The antibody Fv covered a largely basic surface on the DNA binding domain-containing protein of the excisionase family from Hyphomicrobiales. This surface ran from a helical face bearing arginine, tyrosine and isoleucine to a strand-and-loop segment carrying lysine and arginine.

Target sequence: MSEVVGSAAGGEKAAYTIPEFGADHGIGRSLVYEEIASGRLKCRKVGRRTIILAKDAAAWRDALPEGRAA

Starting Fv: VH: QVQLQQSGPGLVKPSQTLSLTCGISGDSISNTESIWNWLRQSPSRGLEWLGRTYYHLRFRNDYAVSMKSRITINPDTSRNQFSLQLNSVTPEDTAVYYCARVVSFESNPPALAFDVWGRGTLVTVSS VL: QSVLTQPPSASGTPGQRVTISCSGSSSDVDMDGINWYQQVPGKPPKLLIYYNTKRASGVSDRFSGSKSGTSASLAISGLQSEDEADYYCEAYDDKNNEDVFGGGTKLTVL

Backbone model:
């Protein structure tokens, strides 16, 4: 358990590109851009490249609605 | 008003190095919100992005995959300019060369586009 | 390698509306961030539309951009002789970290 907090080794990346985020979260590229445009998913720029920091990916996952129970 | 002034020779012999300079007025080459680019345009290849330099913690360069082995872009903070060097040129490198700035426009995510262009420099590669 | 495809030419008469398409042929090209440029002969390109639909400062509202799926369009309404130019779409290819331009469309005003 010691290596899980704040570590990308064998676990979550420090940051994602847009294609990586979509692939790793099971959503299409268009939905990723929609989530960014709405403000629900935060991003950063390095030159032309858009990246999503691990902390912002985690916040996005935590804010997802639960599936409905019967 | 941001303006880009290009300079450099318009004739280069095959196998030599093409060298161009882009001077910047109205902005700084180390402005973290600006990205500085070289492009070229020819009848056979159309408009073609070659590479960029920009400041993010340090100057960084990105080059087109097709150009990586031959291209160098150098920022010069003391002269507020950036240069293009393209090695081992052939007649296929004959083109109008442009420098251009990319900036972020307000949107979410931030939209980036080429907002200011130099006038262009025709470079002919010929014996 | 990513390619943006435009028709090589388009034409219309004064007062008409013309559209110019731009299609991405690769999933690696960012079609959510298409920019459009006008190039009058002998001059450098000029930004018209950024981020699919937004007009650059000083650009006439006769120019509009749209996007549907993997295709983007530039529309010019109320066509004027001054609109005779080459038009380019551009996108960022995040796989190769490159800016990619379409082949250009030569617009003729008849």
């Amino acid at each position: 358990m010691s290596e899980v907090v704040g570590s990308a080794a064998g676990g979550e990346k420090a940051a994602y590109t847009i294609p990586e985020f979509g692939a790793d979260h099971g959503i299409g590229r268009s939905l990723v851009y929609e989530e960014i445009a709405s403000g629900r998913l935060k991003c950063r720029k390095v030159g032309r490249r858009t990246i999503i920091l691990a902390k912002d990916a985690a916040a996005w996952r935590d804010a997802l609605p639960e599936g409905r129970a019967a | 008003q941001v303006q880009l002034q290009q300079s450099g020779p318009g004739l280069v012999k095959p196998s030599q190095t093409l060298s161009l300079t882009c001077g910047i007025s109205g902005d700084s080459i180390s402005n973290t919100e600006s990205i500085w680019n070289w492009l070229r345009q020819s009848p056979s290849r159309g408009l073609e992005w070659l590479g960029r330099t920009y400041y993010h913690l340090r100057f960084r360069n990105d080059y087109a995959v097709s150009m990586k082995s031959r291209i160098t872009i150098n920022p010069d903070t003391s002269r507020n300019q950036f240069s293009l060097q393209l090695n081992s040129v052939t007649p296929e490198d004959t083109a109008v060369y442009y420098c251009a700035r990319v900036v972020s426009f307000e949107s979410n995510p931030p939209a980036l586009a080429f907002d200011v262009w130099g006038r262009g420099t025709l470079v002919t590669v010929s014996s | 390698q990513s390619v943006l495809t435009q028709p090589p030419s388009a034409s219309g008469t004064p007062g008409q509306r013309v559209t110019i398409s731009c299609s991405g042929s690769s999933s690696d090209v960012d079609m959510d961030g298409i920019n459009w440029y006008q190039q009058v002969p002998g001059k450098p390109p000029k930004l018209l539309i950024y981020y699919n639909t937004k007009r650059a400062s000083g650009v006439s509202d006769r120019f509009s951009g749209s996007k549907s799926g993997t295709s983007a369009s530039l529309a010019i309404s109320g066509l004027q002789s001054e609109d005779e130019a080459d038009y380019y779409c551009e996108a960022y290819d995040d796989k190769n970290n490159e800016d990619v331009f379409g082949g250009g469309t030569k617009l003729t005003v008849l």

All structures and binding outcomes described here were computed, not measured. Residues are numbered sequentially along each chain; binder residues are labelled VH or VL, and unlabelled ones belong to the target. Each variant was built on the incumbent, the best design at that point.

## Variant 1

With asparagine in place of VH Ile35 and aspartate in place of VL Tyr92, the Fv was predicted to bind far less readily. The isoleucine had lain against Gly47 and Arg48, and the tyrosine against Arg48 and Arg49. No reliable pose emerged, so lost packing around Arg48 was only a plausible cause. The starting design was retained.

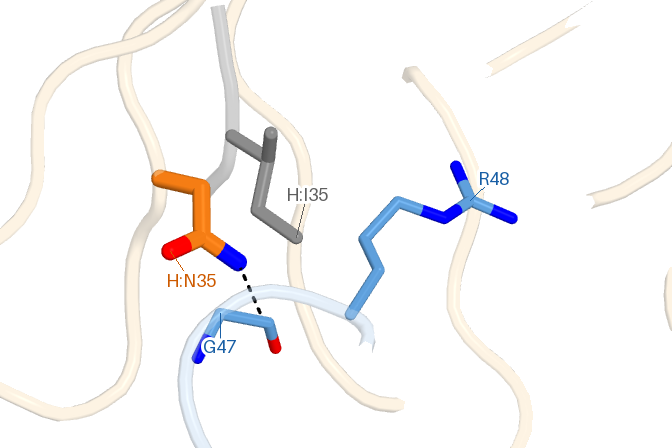
Asparagine in place of VH Ile35 near Gly47 and Arg48, with the old side chain gray, the new one orange and target residues blue. Only one of the repeated predictions is pictured each time, with dashes for its possible hydrogen bonds; the discussion ignores those that don't recur across predictions.

## Variant 2

Relative to the incumbent, glutamate in place of VH Arg52 and valine in place of VL Asp30 gave a roughly equivalent predicted binder. The glutamate removed a like charge beside Arg48 but also most of the packing there, effects that may have cancelled. The valine lost only glancing contacts with Arg29 and Tyr33. Neither was kept.

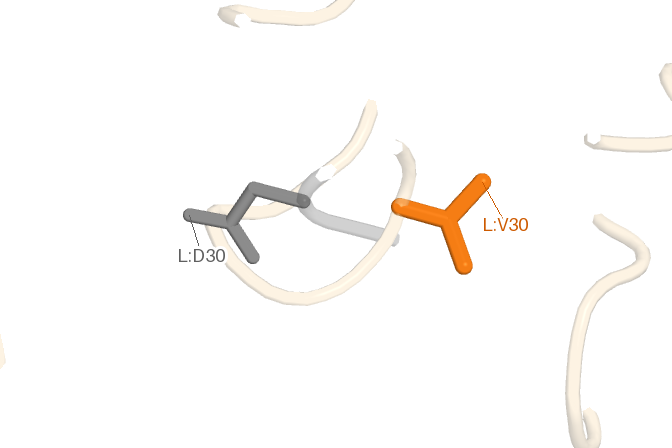
Valine in place of VL Asp30, with the old binder laid onto the new pose and no target residue near enough to draw.

## Variant 3

The variant with asparagine in place of VL Asp30, tyrosine in place of VL Ala91 and glycine in place of VL Tyr92 was predicted to lose affinity. It could not be placed with confidence and was discarded. Of the replaced residues, only VL Tyr92 had made substantial contact, making its missing ring a possible cause.

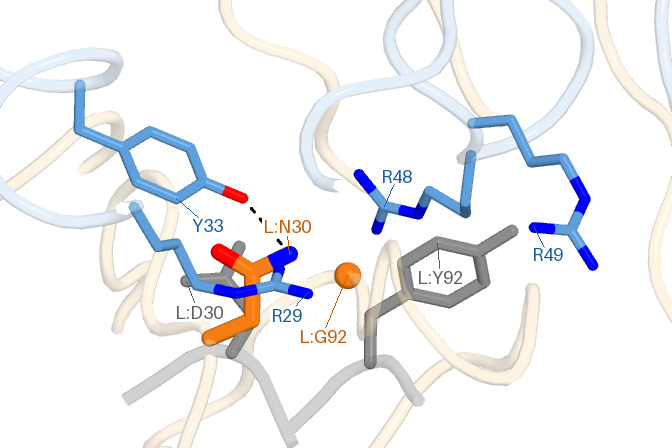
Asparagine in place of VL Asp30 and glycine in place of VL Tyr92, with Arg29, Tyr33, Arg48 and Arg49.

## Variant 4

Once phenylalanine stood in place of VH Leu112 and proline in place of VL Asp30, predicted affinity was higher. The phenylalanine still lay against Lys45 and Arg48, though the backbone hydrogen bond to Arg48 was gone; an aromatic face may suit these cationic side chains. The proline rested on Arg29, while Lys45 gained a salt bridge from VH Glu33 and a hydrogen bond from VH Ser104. Both substitutions were carried forward.

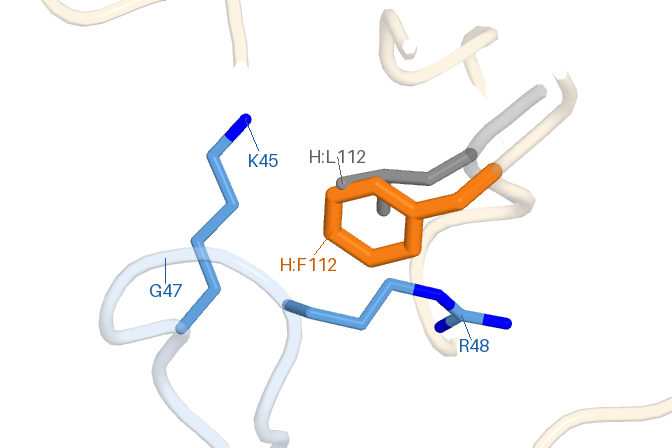
Phenylalanine in place of VH Leu112, with Lys45, Gly47 and Arg48.

## Variant 5

Carrying glutamate in place of VL Asp94 and glycine in place of VL Asn97, the Fv was expected to bind less readily. The aspartate had touched Pro19, formed a salt bridge with Arg29 and made hydrogen bonds to Tyr33 and, through backbone, Arg49. Glutamate kept only the Tyr33 bond, suggesting that length mattered as well as charge. Glycine surrendered most of the packing on Arg49. The incumbent stood.

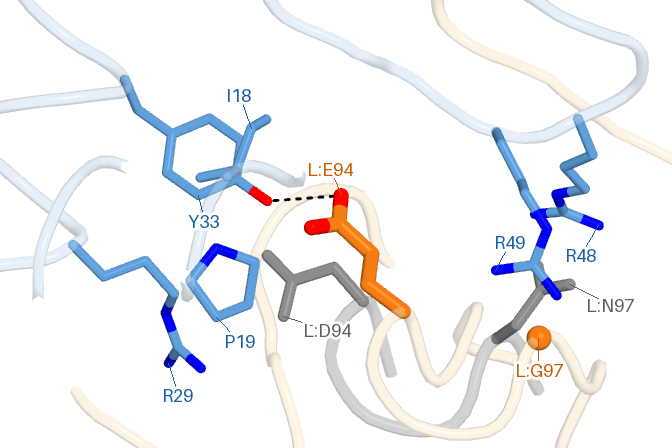
Glutamate in place of VL Asp94 and glycine in place of VL Asn97, with Pro19, Arg29, Tyr33 and Arg49.

## Variant 6

Compared with the incumbent, tyrosine in place of VH Phe112 and serine in place of VL Tyr92 made a far poorer predicted binder. Both original rings had flanked Arg48. Without a dependable pose, the added hydroxyl and the missing ring remained equally possible causes, and the pair was dropped.

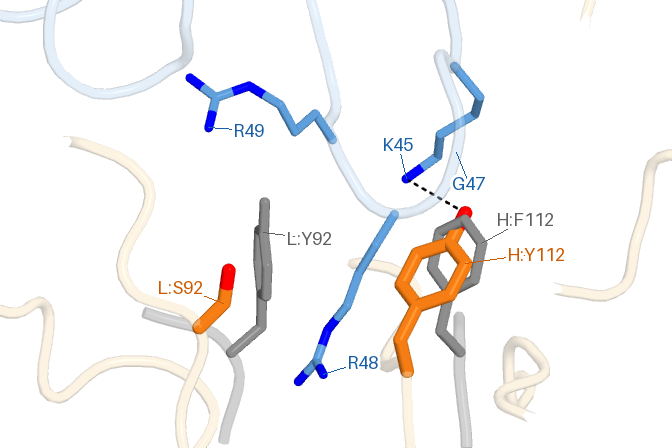
Tyrosine in place of VH Phe112 and serine in place of VL Tyr92, with Lys45, Arg48 and Arg49.

## Variant 7

The variant with asparagine in place of VL Asp32 and tryptophan in place of VL Tyr92 suffered a large loss of predicted affinity. The aspartate had rested on Tyr33 and the tyrosine on Arg48. The larger ring may have fitted badly, but no trustworthy pose was available to show this. Neither substitution was retained.

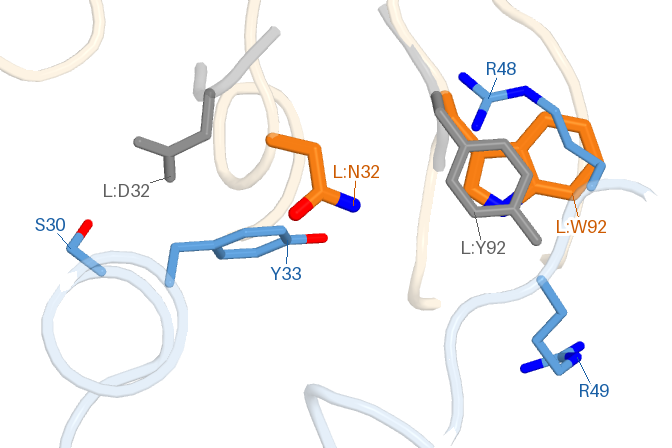
Tryptophan in place of VL Tyr92 and asparagine in place of VL Asp32, laid onto the earlier pose, with Ser30, Tyr33, Arg48 and Arg49.

## Variant 8

Once tyrosine was in place of VL Asp94 and aspartate in place of VL Asn97, computed affinity was lower. The new aspartate formed a salt bridge with Arg49, but the tyrosine kept only the Pro19 contact. The new ion pair apparently did not repay the losses, which included the bridge to Arg29, and the variant was set aside.

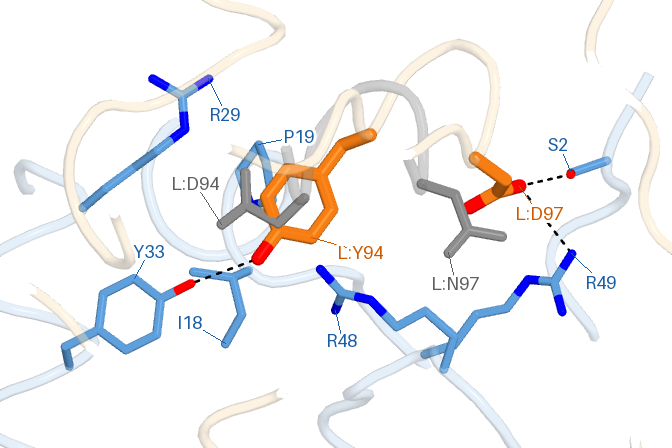
Tyrosine in place of VL Asp94 and aspartate in place of VL Asn97, with Pro19, Arg29, Tyr33 and Arg49.

## Variant 9

With valine in place of VL Asp28 and methionine in place of VL Tyr92, the Fv was modelled to bind less readily. Methionine reached both Arg48 and Arg49, but valine lost the backbone hydrogen bond to Arg29. The pose shifted and Lys45 lost its bonds to VH Glu33 and VH Ser104, which may have contributed. The incumbent remained.

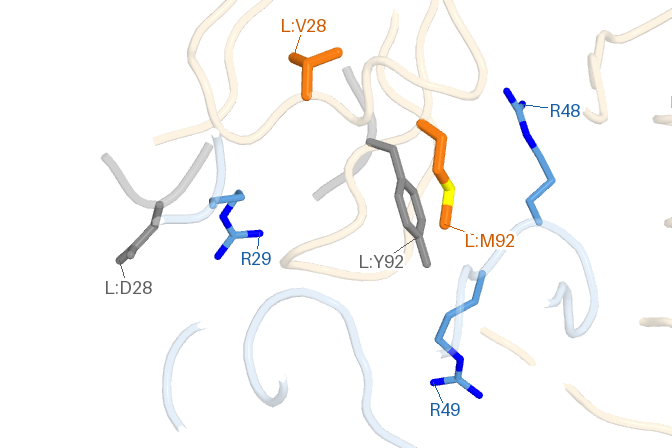
Methionine in place of VL Tyr92 and valine in place of VL Asp28, with Arg29, Arg48 and Arg49.

## Variant 10

Relative to the incumbent, alanine in place of VH Ser104 and glutamine in place of VH Pro109 left predicted binding about the same. Glutamine exchanged packing on Tyr33 and Ile36 for hydrogen bonds to the backbone of Ile36 and Ala37. Lys45 gained backbone hydrogen bonds but lost the serine's bond and its bridge to VH Glu33. These trades seemingly balanced, and neither substitution was adopted.

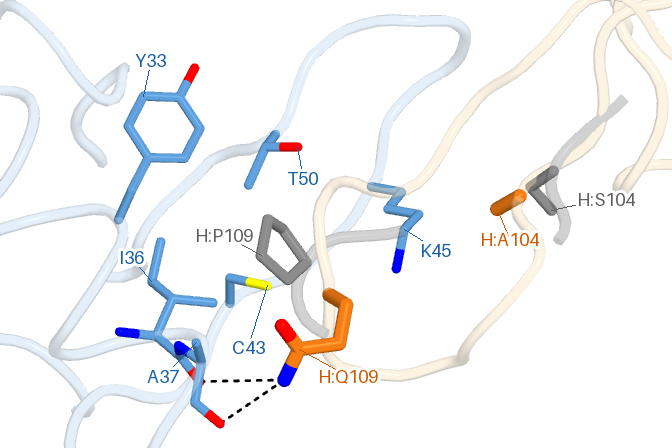
Glutamine in place of VH Pro109 and alanine in place of VH Ser104, with Tyr33, Ile36, Ala37 and Lys45.

## Variant 11

The variant with valine in place of VL Asp28, serine in place of VL Val29 and threonine in place of VL Asn97 was expected to lose affinity. Contacts at these positions changed too little to explain this. As in variant 9, which shared the valine, the Fv shifted and Lys45 lost two polar partners. The variant was discarded.

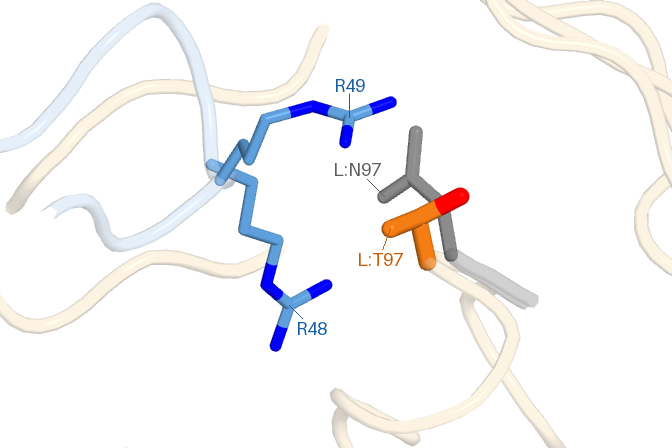
Threonine in place of VL Asn97, with Arg48 and Arg49.

## Variant 12

Once the sequence held leucine in place of VH Glu33, aspartate in place of VH Ser104 and aspartate in place of VL Pro30, predicted affinity was higher. The leucine made no stable contact, but VH Asp104 took over the salt bridge to Lys45. The restored VL Asp30, originally marginal, now formed a salt bridge with Arg29 and a hydrogen bond with Tyr33. Charge pairing on both sides of the site probably helped, and all three substitutions were carried forward.

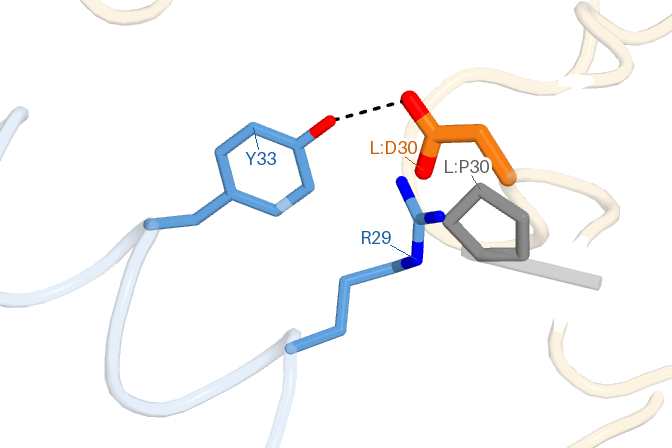
Aspartate in place of VL Pro30, with Arg29 and Tyr33.

## Variant 13

Given tryptophan in place of VH Pro109 and glutamate in place of VL Asp94, the Fv was predicted to bind far less readily. Tryptophan kept contact with Ile36 and Ala37 but not Tyr33. Glutamate paired with Arg49 instead of Arg29, again suggesting that the shorter acid fitted better. Neither was kept.

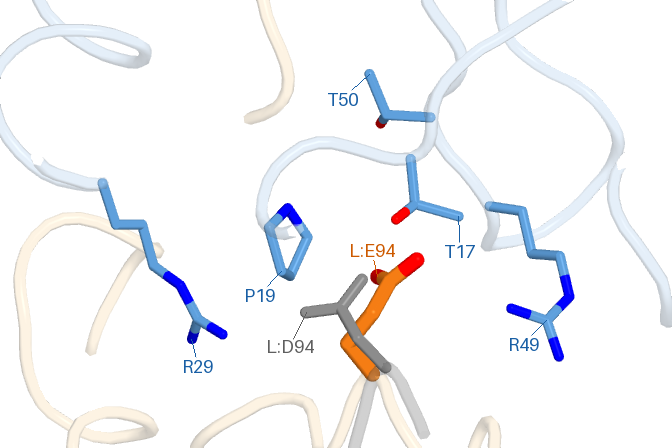
Glutamate in place of VL Asp94, with Pro19, Arg29 and Arg49.

## Variant 14

Against the incumbent, tryptophan in place of VH Asp104 and threonine in place of VH Phe112 made a much poorer modelled binder. Tryptophan spread over Lys45, Gly47, Arg48 and Arg49, and threonine formed hydrogen bonds with Arg48. These additions apparently could not replace the Lys45 salt bridge, the phenyl ring and packing lost nearby at Ile36. The incumbent stood.

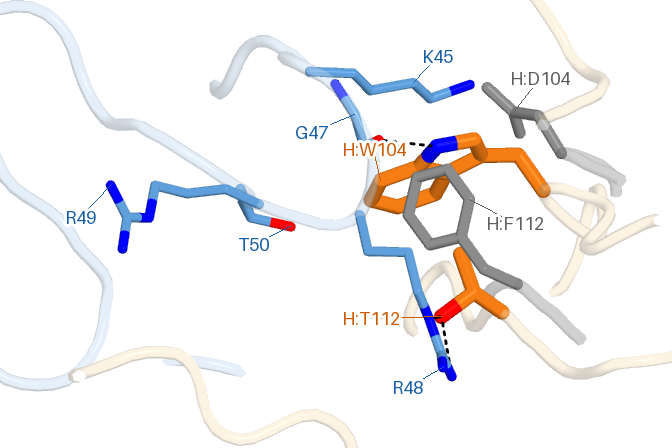
Tryptophan in place of VH Asp104 and threonine in place of VH Phe112, with Lys45, Gly47, Arg48 and Arg49.

## Variant 15

The variant with valine in place of VH Pro109 and asparagine in place of VL Gly33 was predicted to gain affinity. Valine preserved nonpolar contact with Ile36 and Ala37, while VH Pro110 took over the packing on Tyr33. Where glycine had offered no lasting contact, asparagine lay against Tyr33 and formed a hydrogen bond with it. Fuller engagement of this tyrosine may explain the gain, and both substitutions were carried forward.

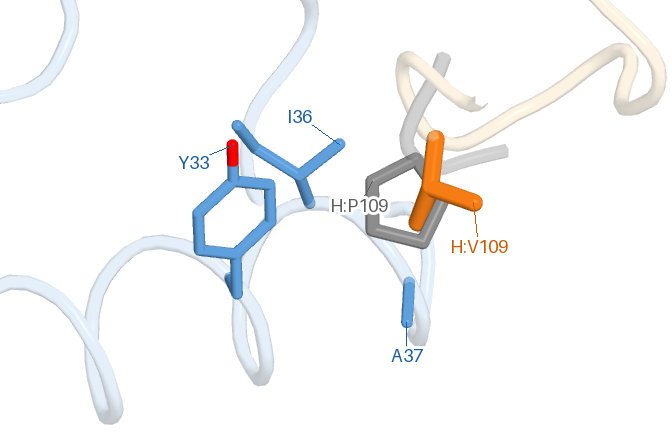
Valine in place of VH Pro109, with Tyr33, Ile36 and Ala37.

## Variant 16

Once tyrosine was in place of VH Asn108, glutamate in place of VL Asp30 and asparagine in place of VL Tyr92, computed affinity was far lower. The new tyrosine lost a hydrogen bond to the Ala37 backbone, and glutamate held Tyr33 but released Arg29. Asparagine still touched Arg48, while VL Asn33 parted from Tyr33. Several losses probably combined, and the variant was dropped.

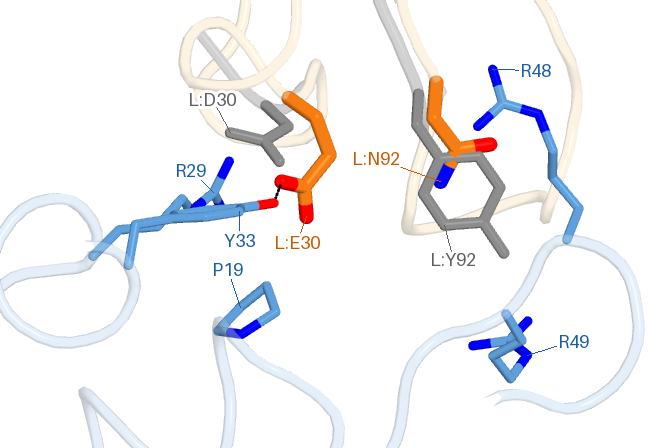
Glutamate in place of VL Asp30 and asparagine in place of VL Tyr92, with Arg29, Tyr33 and Arg48.

## Variant 17

With glutamine in place of VH Asp104, phenylalanine in place of VH Pro110 and leucine in place of VL Asp32, the Fv was expected to bind far less readily. Neutral glutamine lost Lys45, and leucine kept Tyr33 but not Ser30. Phenylalanine reached Ile36 and Ala37, seemingly displacing VH Val109, so it may have offered little in return for the missing salt bridge. None was retained.

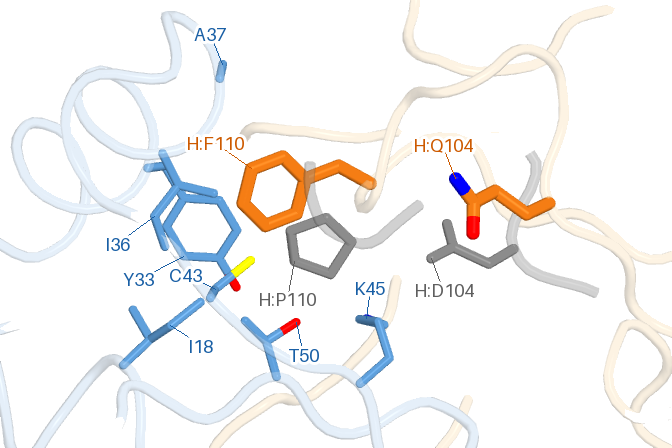
Phenylalanine in place of VH Pro110 and glutamine in place of VH Asp104, with Tyr33, Ile36, Ala37 and Lys45.

## The resulting interface

Variant 15 was the best design overall, with a confidently modelled interface and far better predicted binding than the starting Fv. Its new residues were VH Leu33, VH Asp104, VH Val109, VH Phe112 and VL Asn33.

Final Fv: VH: QVQLQQSGPGLVKPSQTLSLTCGISGDSISNTLSIWNWLRQSPSRGLEWLGRTYYHLRFRNDYAVSMKSRITINPDTSRNQFSLQLNSVTPEDTAVYYCARVVDFESNVPAFAFDVWGRGTLVTVSS VL: QSVLTQPPSASGTPGQRVTISCSGSSSDVDMDNINWYQQVPGKPPKLLIYYNTKRASGVSDRFSGSKSGTSASLAISGLQSEDEADYYCEAYDDKNNEDVFGGGTKLTVL

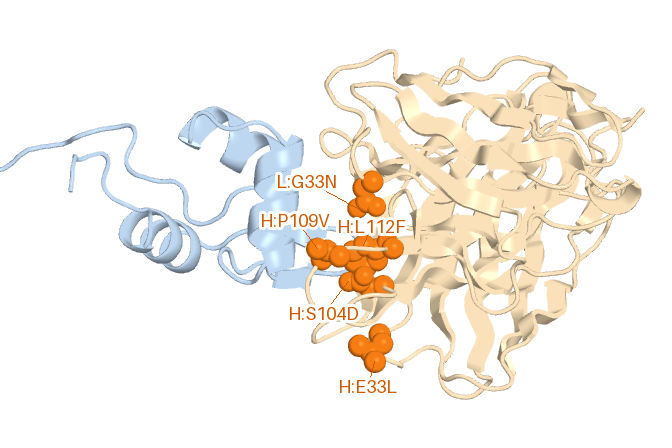
The final complex, with the target pale blue, the binder pale orange and side chains that differ from the start as orange spheres.

Because substitutions were never tested singly, preferences at individual positions were inferences. The predictions favored aspartates facing the target's basic residues: VH Asp104 at Lys45, VL Asp30 and VL Asp94 at Arg29, and the unvaried VL Asp99 at Arg48. They also favored packing around Arg48 by VH Ile35 and the rings of VH Phe112 and VL Tyr92. On the helical face, they favored compact nonpolar residues, VH Val109 on Ile36 and Ala37 and VH Pro110 on Tyr33, supported by hydrogen bonds from VL Asn33 to Tyr33 and from VH Asn108 to the Ala37 backbone.

The predictions argued against lengthening either Arg29-facing aspartate to glutamate, removing the charge of VH Asp104, or placing bulky aromatics at VH positions 108 to 110. Every variant that replaced VL Tyr92, VL Asp94 or VH Phe112 lost predicted affinity, even when the new side chain made contacts of its own.